# Nanobody substitutions against ATP synthase mitochondrial F1 complex assembly factor 1

Our target was ATP synthase mitochondrial F1 complex assembly factor 1, from Pentapetalae.

Target sequence, possibly a single domain: MKTKLYHLLEHRAADCRYFVIPVWKGSGYTTMFMQVQMPHILFTGLEDYKARGTQAAPYFTVSHYKEFAETKDLVLIRGDIVFVNKLTDSEAKWLLETAQSFYLNDTRYKLVERFNKKTSEFDFKDVLRALDMPVM

Starting nanobody, with both chains numbered sequentially: QVQLQESGGGLVQAGGSLRLSCAASGTILSILDMGWYRQAPGKERELVAGILTIGFAYYADSVKSRFTISRDNAKNTVYLQMNSLKPEDTAVYYCAAGDFEDRFETYWGQGTQVTVSS

Predicted structure:
């Protein structure tokens, strides 16, 4: 990703460390719990995290590398799928791109801010609508 | 590194209350996701309550409405207020912290015994 976008993501992630993102599984979705402390992002199954807390292993981890940020205007991104039976390559790629869209798009970022700063006012249906997913 | 010390355990009658404390050194608790876990004899360690850095708390179904997790950032301490205690709440209670830099590491306290008599 471009260095300017990384700095926006890093700034917003420092202010808002958590989010929830639905991953479509064909007949429905499963919700991922996102924890971010740059340069790292962790994605864990939300129900698994609610049941196990810090003992829940992440399903997908993302790391950012800034070694070329000044010289090449480029931040390298590595995704590691920890449980391939929980997330496919295409689902993990979509999840990362979707997480980036919530933090880098000004309208979508308002939902992230609400989740982190006014959690009692947060409605997951607004996330589903933002992603054009069925609201049940 | 991170060191966690629980206190506030003891013997209490059913229907009574206790407040557990977890004091930390070697880190700032306000930047960590925290939890309370318990282990009764012959059972697996189980999550009791957790609290995110943003103050959002979540609970095991067995303790909802009776237990409250909270955090005091000025004292670098996490609390578990336990009300309406039952004999089945008898266990060793552990404070735990998730370290984001190691991503998978959990730091544990030594544990504090809670015994609820009928």
């Amino acid at each position: 990703m471009k260095t300017k976008l990384y700095h926006l993501l890093e700034h917003r992630a420092a202010d808002c460390r958590y989010f929830v993102i639905p991953v479509w599984k064909g007949s429905g979705y499963t919700t991922m719990f996102m924890q971010v402390q740059m340069p790292h992002i962790l994605f864990t199954g939300l129900e698994d995290y609610k049941a196990r807390g810090t003992q829940a292993a992440p399903y997908f981890t993302v790391s950012h590398y800034k070694e070329f940020a000044e010289t090449k205007d480029l931040v390298l991104i590595r995704g590691d799928i920890v449980f391939v039976n929980k997330l496919t390559d295409s689902e993990a790629k979509w999840l990362l791109e979707t997480a980036q869209s919530f933090y880098l798009n000004d309208t979508r970022y308002k939902l992230v801010e609400r989740f982190n700063k006014k959690t009692s006012e947060f409605d997951f249906k607004d996330v589903l609508r933002a992603l054009d997913m069925p609201v049940m | 590194q991170v060191q966690l010390q629980e206190s506030g355990g003891g013997l209490v009658q059913a229907g009574g209350s206790l407040r557990l404390s977890c004091a930390a050194s070697g880190t700032i608790l306000s930047i960590l996701d925290m939890g309370w876990y318990r282990q009764a004899p012959g059972k697996e360690r189980e999550l009791v309550a957790g609290i995110l850095t943003i103050g959002f708390a979540y609970y095991a179904d067995s303790v909802k409405s009776r237990f409250t997790i909270s955090r005091d950032n000025a004292k670098n301490t996490v609390y578990l207020q336990m009300n309406s205690l039952k004999p089945e709440d008898t266990a060793v209670y552990y404070c735990a912290a998730g370290d984001f830099e190691d991503r998978f590491e959990t730091y544990w306290g030594q544990g504090t015994q809670v015994t609820v008599s009928s």

Every structure here was computed, and every effect reflects a model's assessment of the interface rather than a measurement.

## Round 1: D33Y/L52F/I54V/R103Y

We began with D33Y/L52F/I54V/R103Y, a large predicted loss against the starting baseline. The binder's Asp33 in CDR1 had hydrogen-bonded to target Tyr18 and Gln35, while Leu52 and Ile54 in CDR2 rested against that same tyrosine. Larger rings at 33 and 52 may have crowded it, but the model could not place this variant reliably.

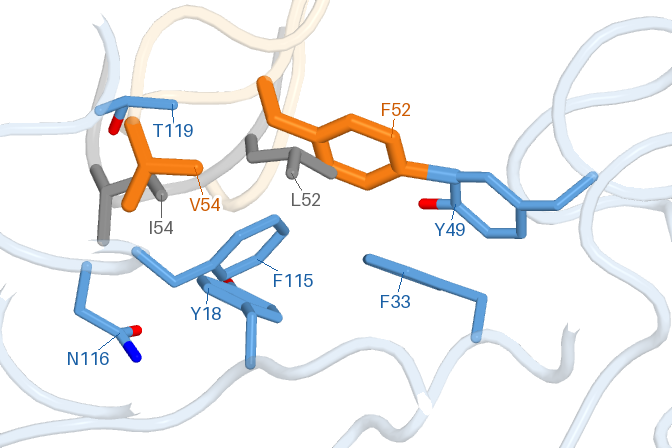
I54V and L52F near target Tyr18, Phe33 and Tyr49, with old side chains gray, new ones orange and target residues blue. Throughout, dashed lines are the polar contacts of just the one model drawn; the discussion ignores those that don't recur across predictions.

## Round 2: D33V/T53L/F56S/Y58L

With D33V/T53L/F56S/Y58L, predicted affinity fell steeply, and no trustworthy arrangement emerged. Valine and leucine could not reproduce the side-chain hydrogen bonds from binder Asp33 and Thr53 to target Tyr18. The binder also gave up the rings that had met target Thr119 and the helix at Tyr49 and Lys50.

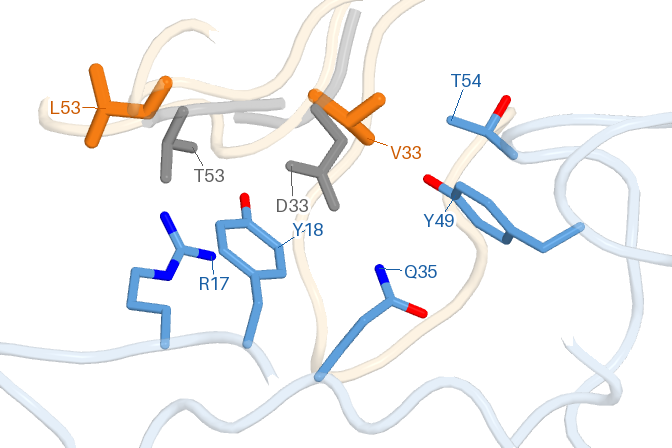
T53L and D33V laid onto the earlier pose, near target Arg17, Tyr18 and Gln35.

## Round 3: L29S

The single substitution L29S was predicted to be beneficial and became the baseline. Leu29 in CDR1 had made no lasting contact, and serine only grazed target Arg17 and Gln37. Nearby, however, binder Leu32 engaged target Arg17 and Tyr18, while Ile31 released Arg17 and Asp33 left Tyr18 for target Tyr49. The benefit probably came from letting the loop resettle.

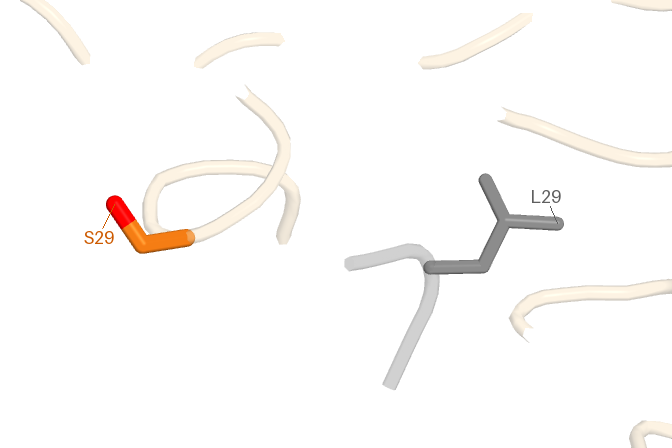
L29S with the old binder laid onto the new pose, and no target residue close enough to draw.

## Round 4: T53I/I54P/F100I

T53I/I54P/F100I made the nanobody much less likely to bind, by the model. Ile53 touched target Tyr18 but lacked threonine's hydrogen bonds. Pro54 abandoned the contacts isoleucine had made with target Tyr18, Phe115 and Asn116, and in CDR3, Ile100 covered less of the target than phenylalanine had. Any of these could have contributed.

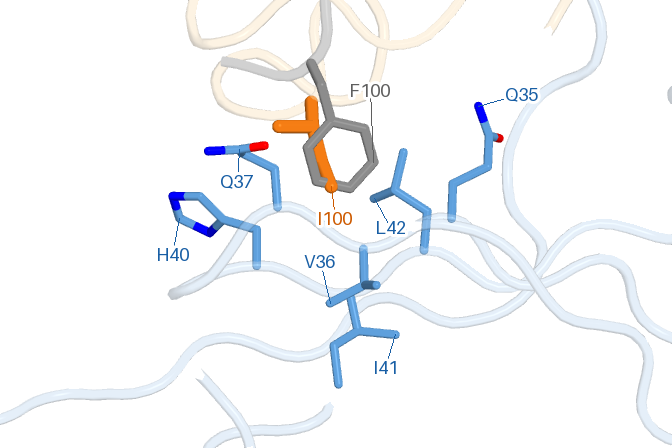
F100I beside target Gln35, Val36, Gln37, His40, Ile41 and Leu42.

## Round 5: L52I/I54F/F56K/G98F

L52I/I54F/F56K/G98F was predicted to be strongly deleterious. Binder Leu52 and Ile54 had flanked target Tyr18, and both changed shape, while a ring replaced Gly98 close to target Thr54. Crowding was plausible, though without a dependable structure we could not locate it.

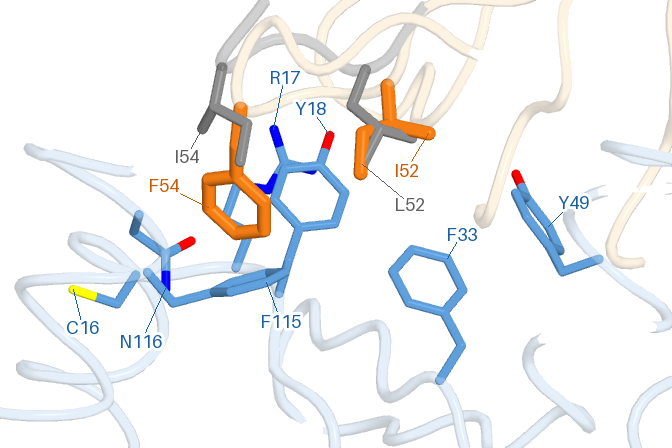
I54F and L52I laid onto the earlier pose, near target Tyr18, Phe33 and Phe115.

## Round 6: D33M/T53W/I54F/F100N

For D33M/T53W/I54F/F100N, the result was a large predicted loss. The complex was too uncertain to inspect, but methionine could hardly replace binder Asp33's hydrogen bond to target Tyr49. Adjacent rings at binder positions 53 and 54 may also have overfilled the space around target Tyr18.

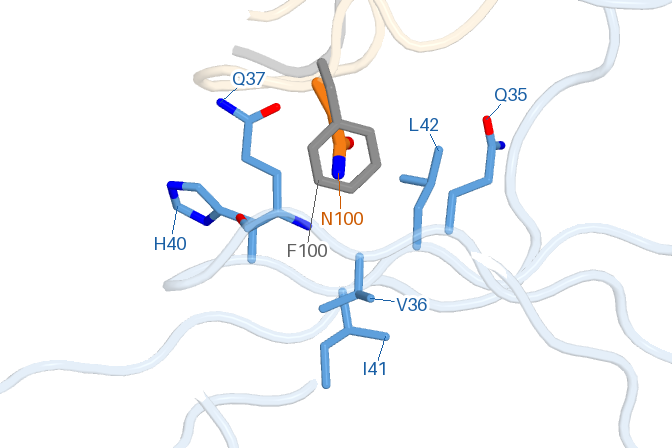
F100N laid onto the earlier pose, near target Gln35, Gln37, His40 and Leu42.

## Round 7: S29D/S30Y/D102E

S29D/S30Y/D102E was predicted to be neutral, so the baseline stayed. Both CDR1 serines had only skimmed the target. Now the backbone of Asp29 hydrogen-bonded to target Arg17, and Tyr30 leaned on target Gln37, while binder position 102 remained unengaged. Extra contacts at the rim evidently need not improve a design.

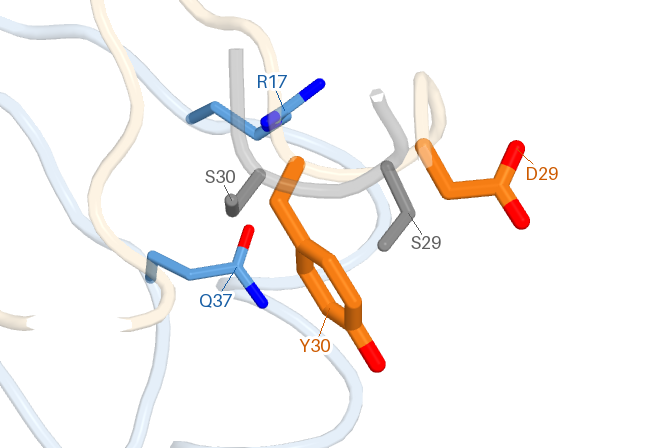
S29D and S30Y beside target Arg17 and Gln37.

## Round 8: D102Y

On its own, D102Y left predicted affinity essentially unchanged and was not kept. The CDR3 aspartate had no stable partner, whereas tyrosine reached target His40. This position seemed to need neither the charge nor the ring.

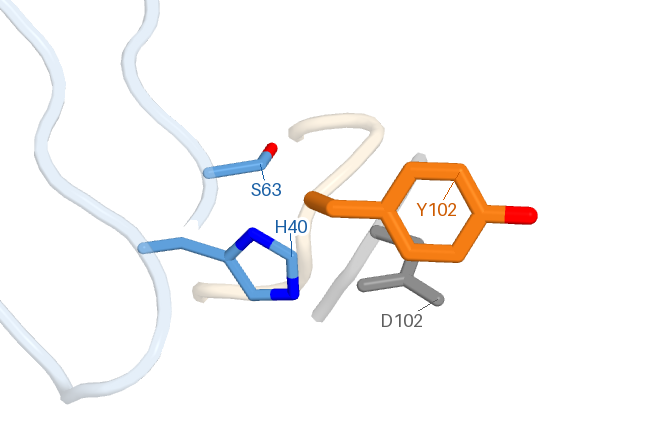
D102Y near target His40 and Ser63.

## Round 9: D33E/T53R/Y58L/F100L

D33E/T53R/Y58L/F100L was predicted to be very harmful, and the model found no convincing placement. Glutamate kept binder Asp33's charge but changed its reach toward target Tyr49. Arginine at 53 brought positive charge near target Arg17, and leucine removed binder Tyr58's flat face from the Tyr49 helix. We could not separate these possible costs.

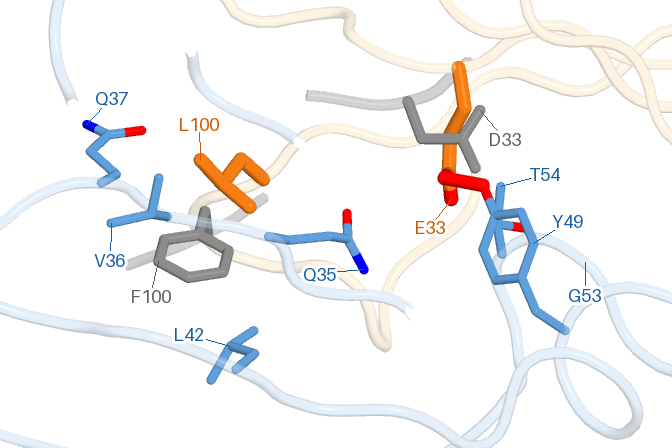
F100L and D33E near target Gln37, Leu42, Tyr49 and Thr54.

## Round 10: S30F/L52A/T106A

After S30F/L52A/T106A, predicted affinity dropped sharply, leaving no reliable pose. Alanine was probably too short to fill binder Leu52's place against target Tyr18 and Phe33. In CDR3, T106A removed the hydroxyl from a residue that had hydrogen-bonded to target Thr54 and Gln55.

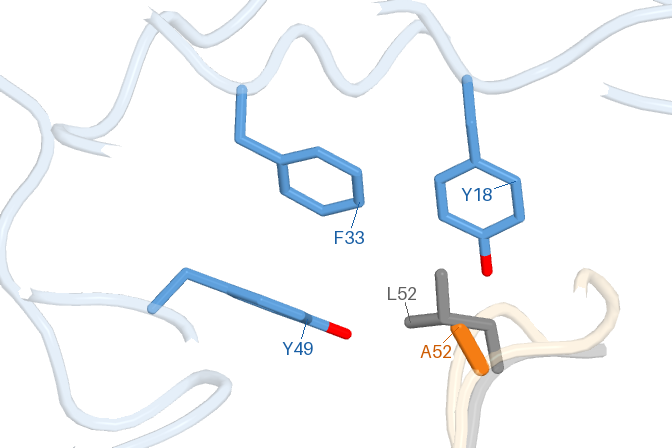
L52A beside target Tyr18, Phe33 and Tyr49.

## Round 11: S30Q/D33N/Y58D/F100Y

By the model, S30Q/D33N/Y58D/F100Y was far less likely to bind, and its position on the target was unresolved. Two changes looked conservative, yet D33N removed the charge facing target Tyr49, and F100Y added a hydroxyl near target Gln37 and Leu42. Y58D stripped away the ring lying along target Tyr49, Lys50 and Gly53.

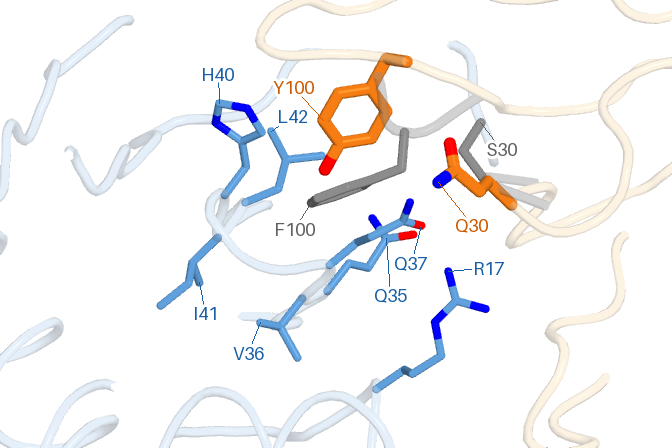
F100Y and S30Q laid onto the earlier pose, near target Arg17, Gln37 and Leu42.

## Round 12: F56W/F100S/E101S

F56W/F100S/E101S brought a predicted gain and became the baseline. Binder Phe56 had only brushed target Thr119, whereas the larger tryptophan lay against target Lys50, whose long aliphatic stem suits a ring. Ser100 exchanged phenylalanine's broad contact for a hydrogen bond to target Gln37, and position 101 stayed free. No substitution could take sole credit, but Phe100 was evidently dispensable in this combination.

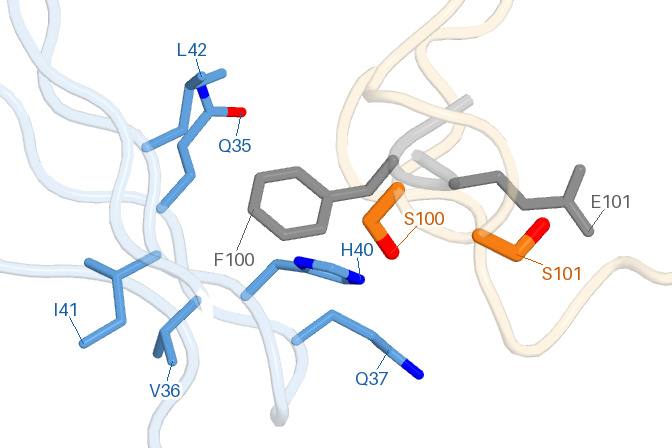
F100S and E101S near target Gln35, Gln37, His40 and Leu42.

## Round 13: Y58N/Y59F/F104L

Y58N/Y59F/F104L gave a large predicted loss. Asn58 hydrogen-bonded to the backbone of target Lys50, but surrendered tyrosine's spread across the helix. Binder position 59 lost its faint touch on Lys50, and Leu104 did not hold phenylalanine's contacts with target His40 and Leu42. The new hydrogen bond apparently could not repay the lost surface.

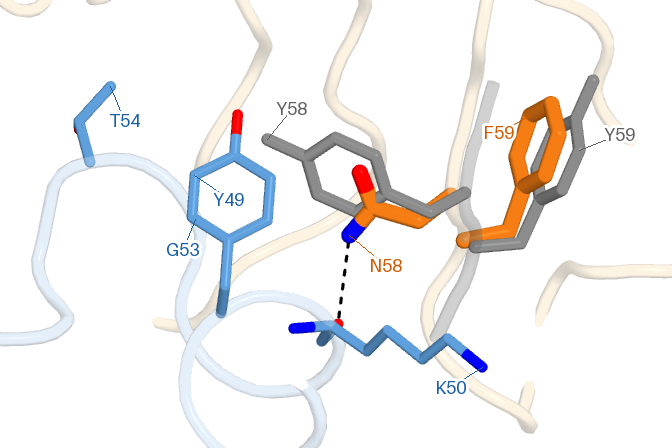
Y58N and Y59F beside target Tyr49, Lys50 and Gly53.

## Round 14: S30K

S30K was predicted to be harmless but no help, and the baseline stood. Lysine settled against target Gln37, which serine had scarcely reached, and binder Asp102 met target His40. As in round 7, a longer side chain at 30 added contact without a predicted benefit.

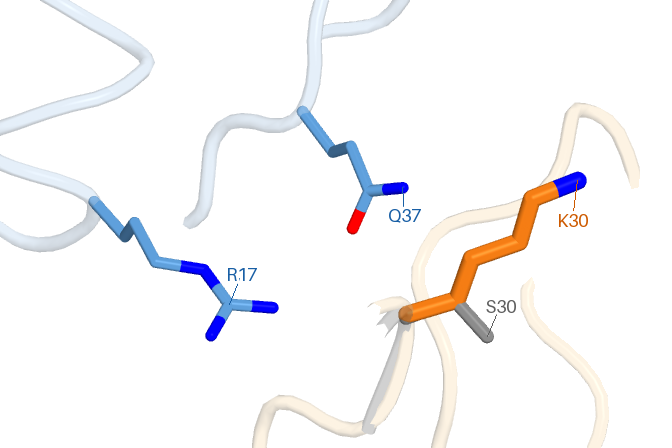
S30K near target Arg17 and Gln37.

## Round 15: L52I/T53Q/G98H

Predicted affinity fell with L52I/T53Q/G98H. Ile52 retained target Tyr18 and Phe33. Gln53 traded a side-chain hydrogen bond to Tyr18 for one to target Arg17, and His98 bonded to target Gln35. Elsewhere, binder Ile31 and framework Tyr37 lost hydrogen bonds to target Arg17 and Arg52, respectively. Those disruptions may have outweighed the additions, though the contacts gave no clear explanation.

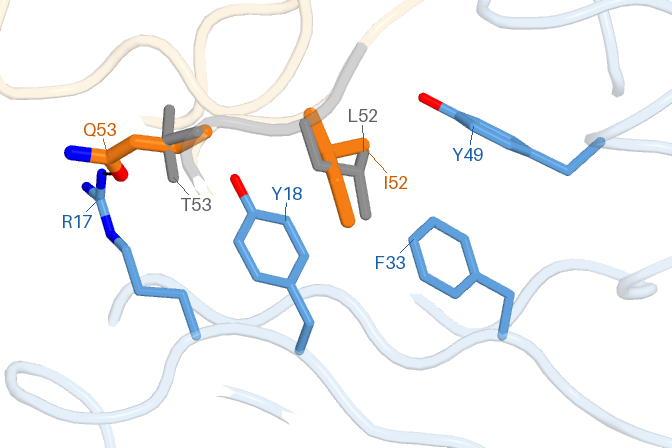
L52I and T53Q beside target Arg17, Tyr18 and Phe33.

## Round 16: S29F/D33S/F104P

S29F/D33S/F104P was predicted to be highly deleterious, with no credible complex to examine. It returned a bulky hydrophobic residue to binder position 29 and shortened Asp33, the partner of target Tyr49. Proline, replacing the ring against target His40 and Leu42, may also have constrained CDR3.

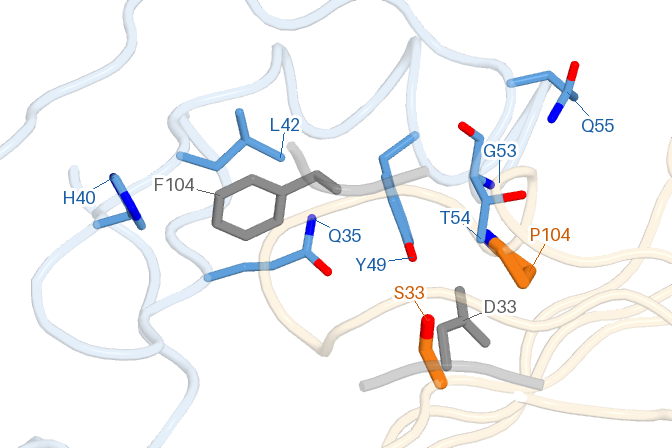
F104P and D33S laid onto the earlier pose, near target His40, Leu42 and Tyr49.

## Round 17: T53D/G98T/R103I/F104L

T53D/G98T/R103I/F104L was predicted to be helpful, and we carried it forward. Asp53 kept a side-chain hydrogen bond to target Tyr18, and Thr98 rested on target Thr54, which glycine had hardly reached. Where binder Arg103 had been unengaged, isoleucine met target Gln37 and Leu42 and made a backbone hydrogen bond to Gln37. Binder Trp56 also reached target Leu46 and Thr119, although CDR1 lost contacts.

Leu104 touched target Leu42 here, unlike in round 13, suggesting that its fit depended on its neighbors.

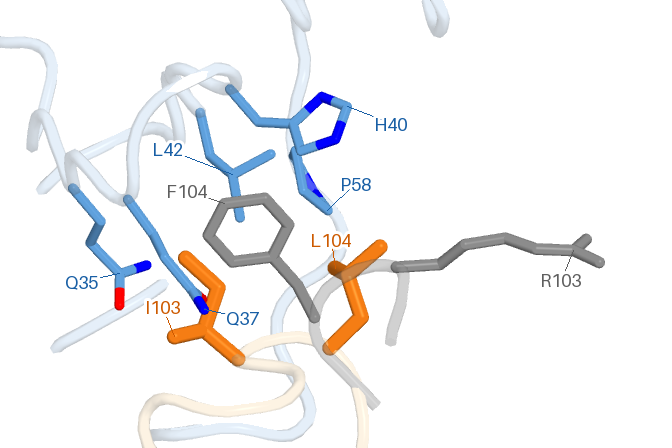
F104L and R103I near target Gln37, His40 and Leu42.

## Round 18: L52V/S100P/D102I

With L52V/S100P/D102I came a large predicted loss. The shorter Val52 kept target Tyr18 but lost Phe33. Pro100, which has no backbone amide hydrogen, lost serine's backbone bond to target Gln37, and Ile102 found no partner. Binder Thr98 and Ile103 also lost contacts, suggesting that CDR3 had shifted.

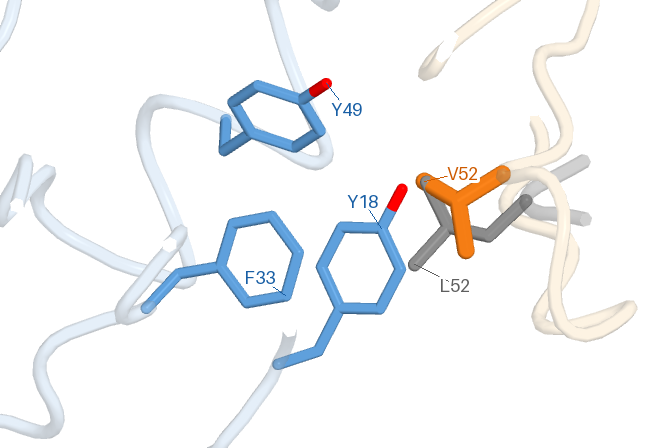
L52V beside target Tyr18, Phe33 and Tyr49.

## The resulting design

The best design was the round 17 baseline, L29S/T53D/F56W/G98T/F100S/E101S/R103I/F104L. It showed a large predicted gain over the start and a confidently modelled interface.

Final sequence: QVQLQESGGGLVQAGGSLRLSCAASGTISSILDMGWYRQAPGKERELVAGILDIGWAYYADSVKSRFTISRDNAKNTVYLQMNSLKPEDTAVYYCAATDSSDILETYWGQGTQVTVSS

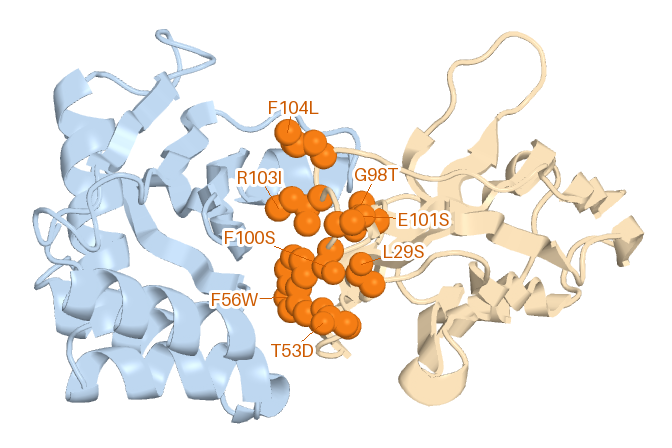
The whole final complex, with the target pale blue, the binder pale orange and side chains differing from the start as orange spheres.

## What this target wants from a binder

Around target Tyr18, Phe33 and Phe115, the predictions favored medium-sized aliphatic residues, binder Leu52 and Ile54, with a short hydrogen-bonding side chain at 53. Along the target's Leu46 to Lys50 helix, they favored aromatic Trp56 and Tyr58, with Asp33 bonding to Tyr49. Every variant that replaced binder Asp33, Leu52, Ile54 or Tyr58 was a predicted loss, though each carried other substitutions too.

At target Gln37 and Leu42, the favored CDR3 offered backbone hydrogen bonds from Ser100 and Ile103, with hydrophobic side chains at 103 and 104. Binder Tyr37, Leu47, Thr98, Thr106 and Trp108 held the target's Ala51 to Gln55 stretch through hydroxyl groups and nonpolar surfaces.

A polar residue at binder position 29 was favored over leucine, while extra contacts at 30 and 102 earned nothing. With the caution that these changes came in groups, the predictions argued against bulky residues at 53, rings at 52, 54 or 98, and proline at 54, 100 or 104.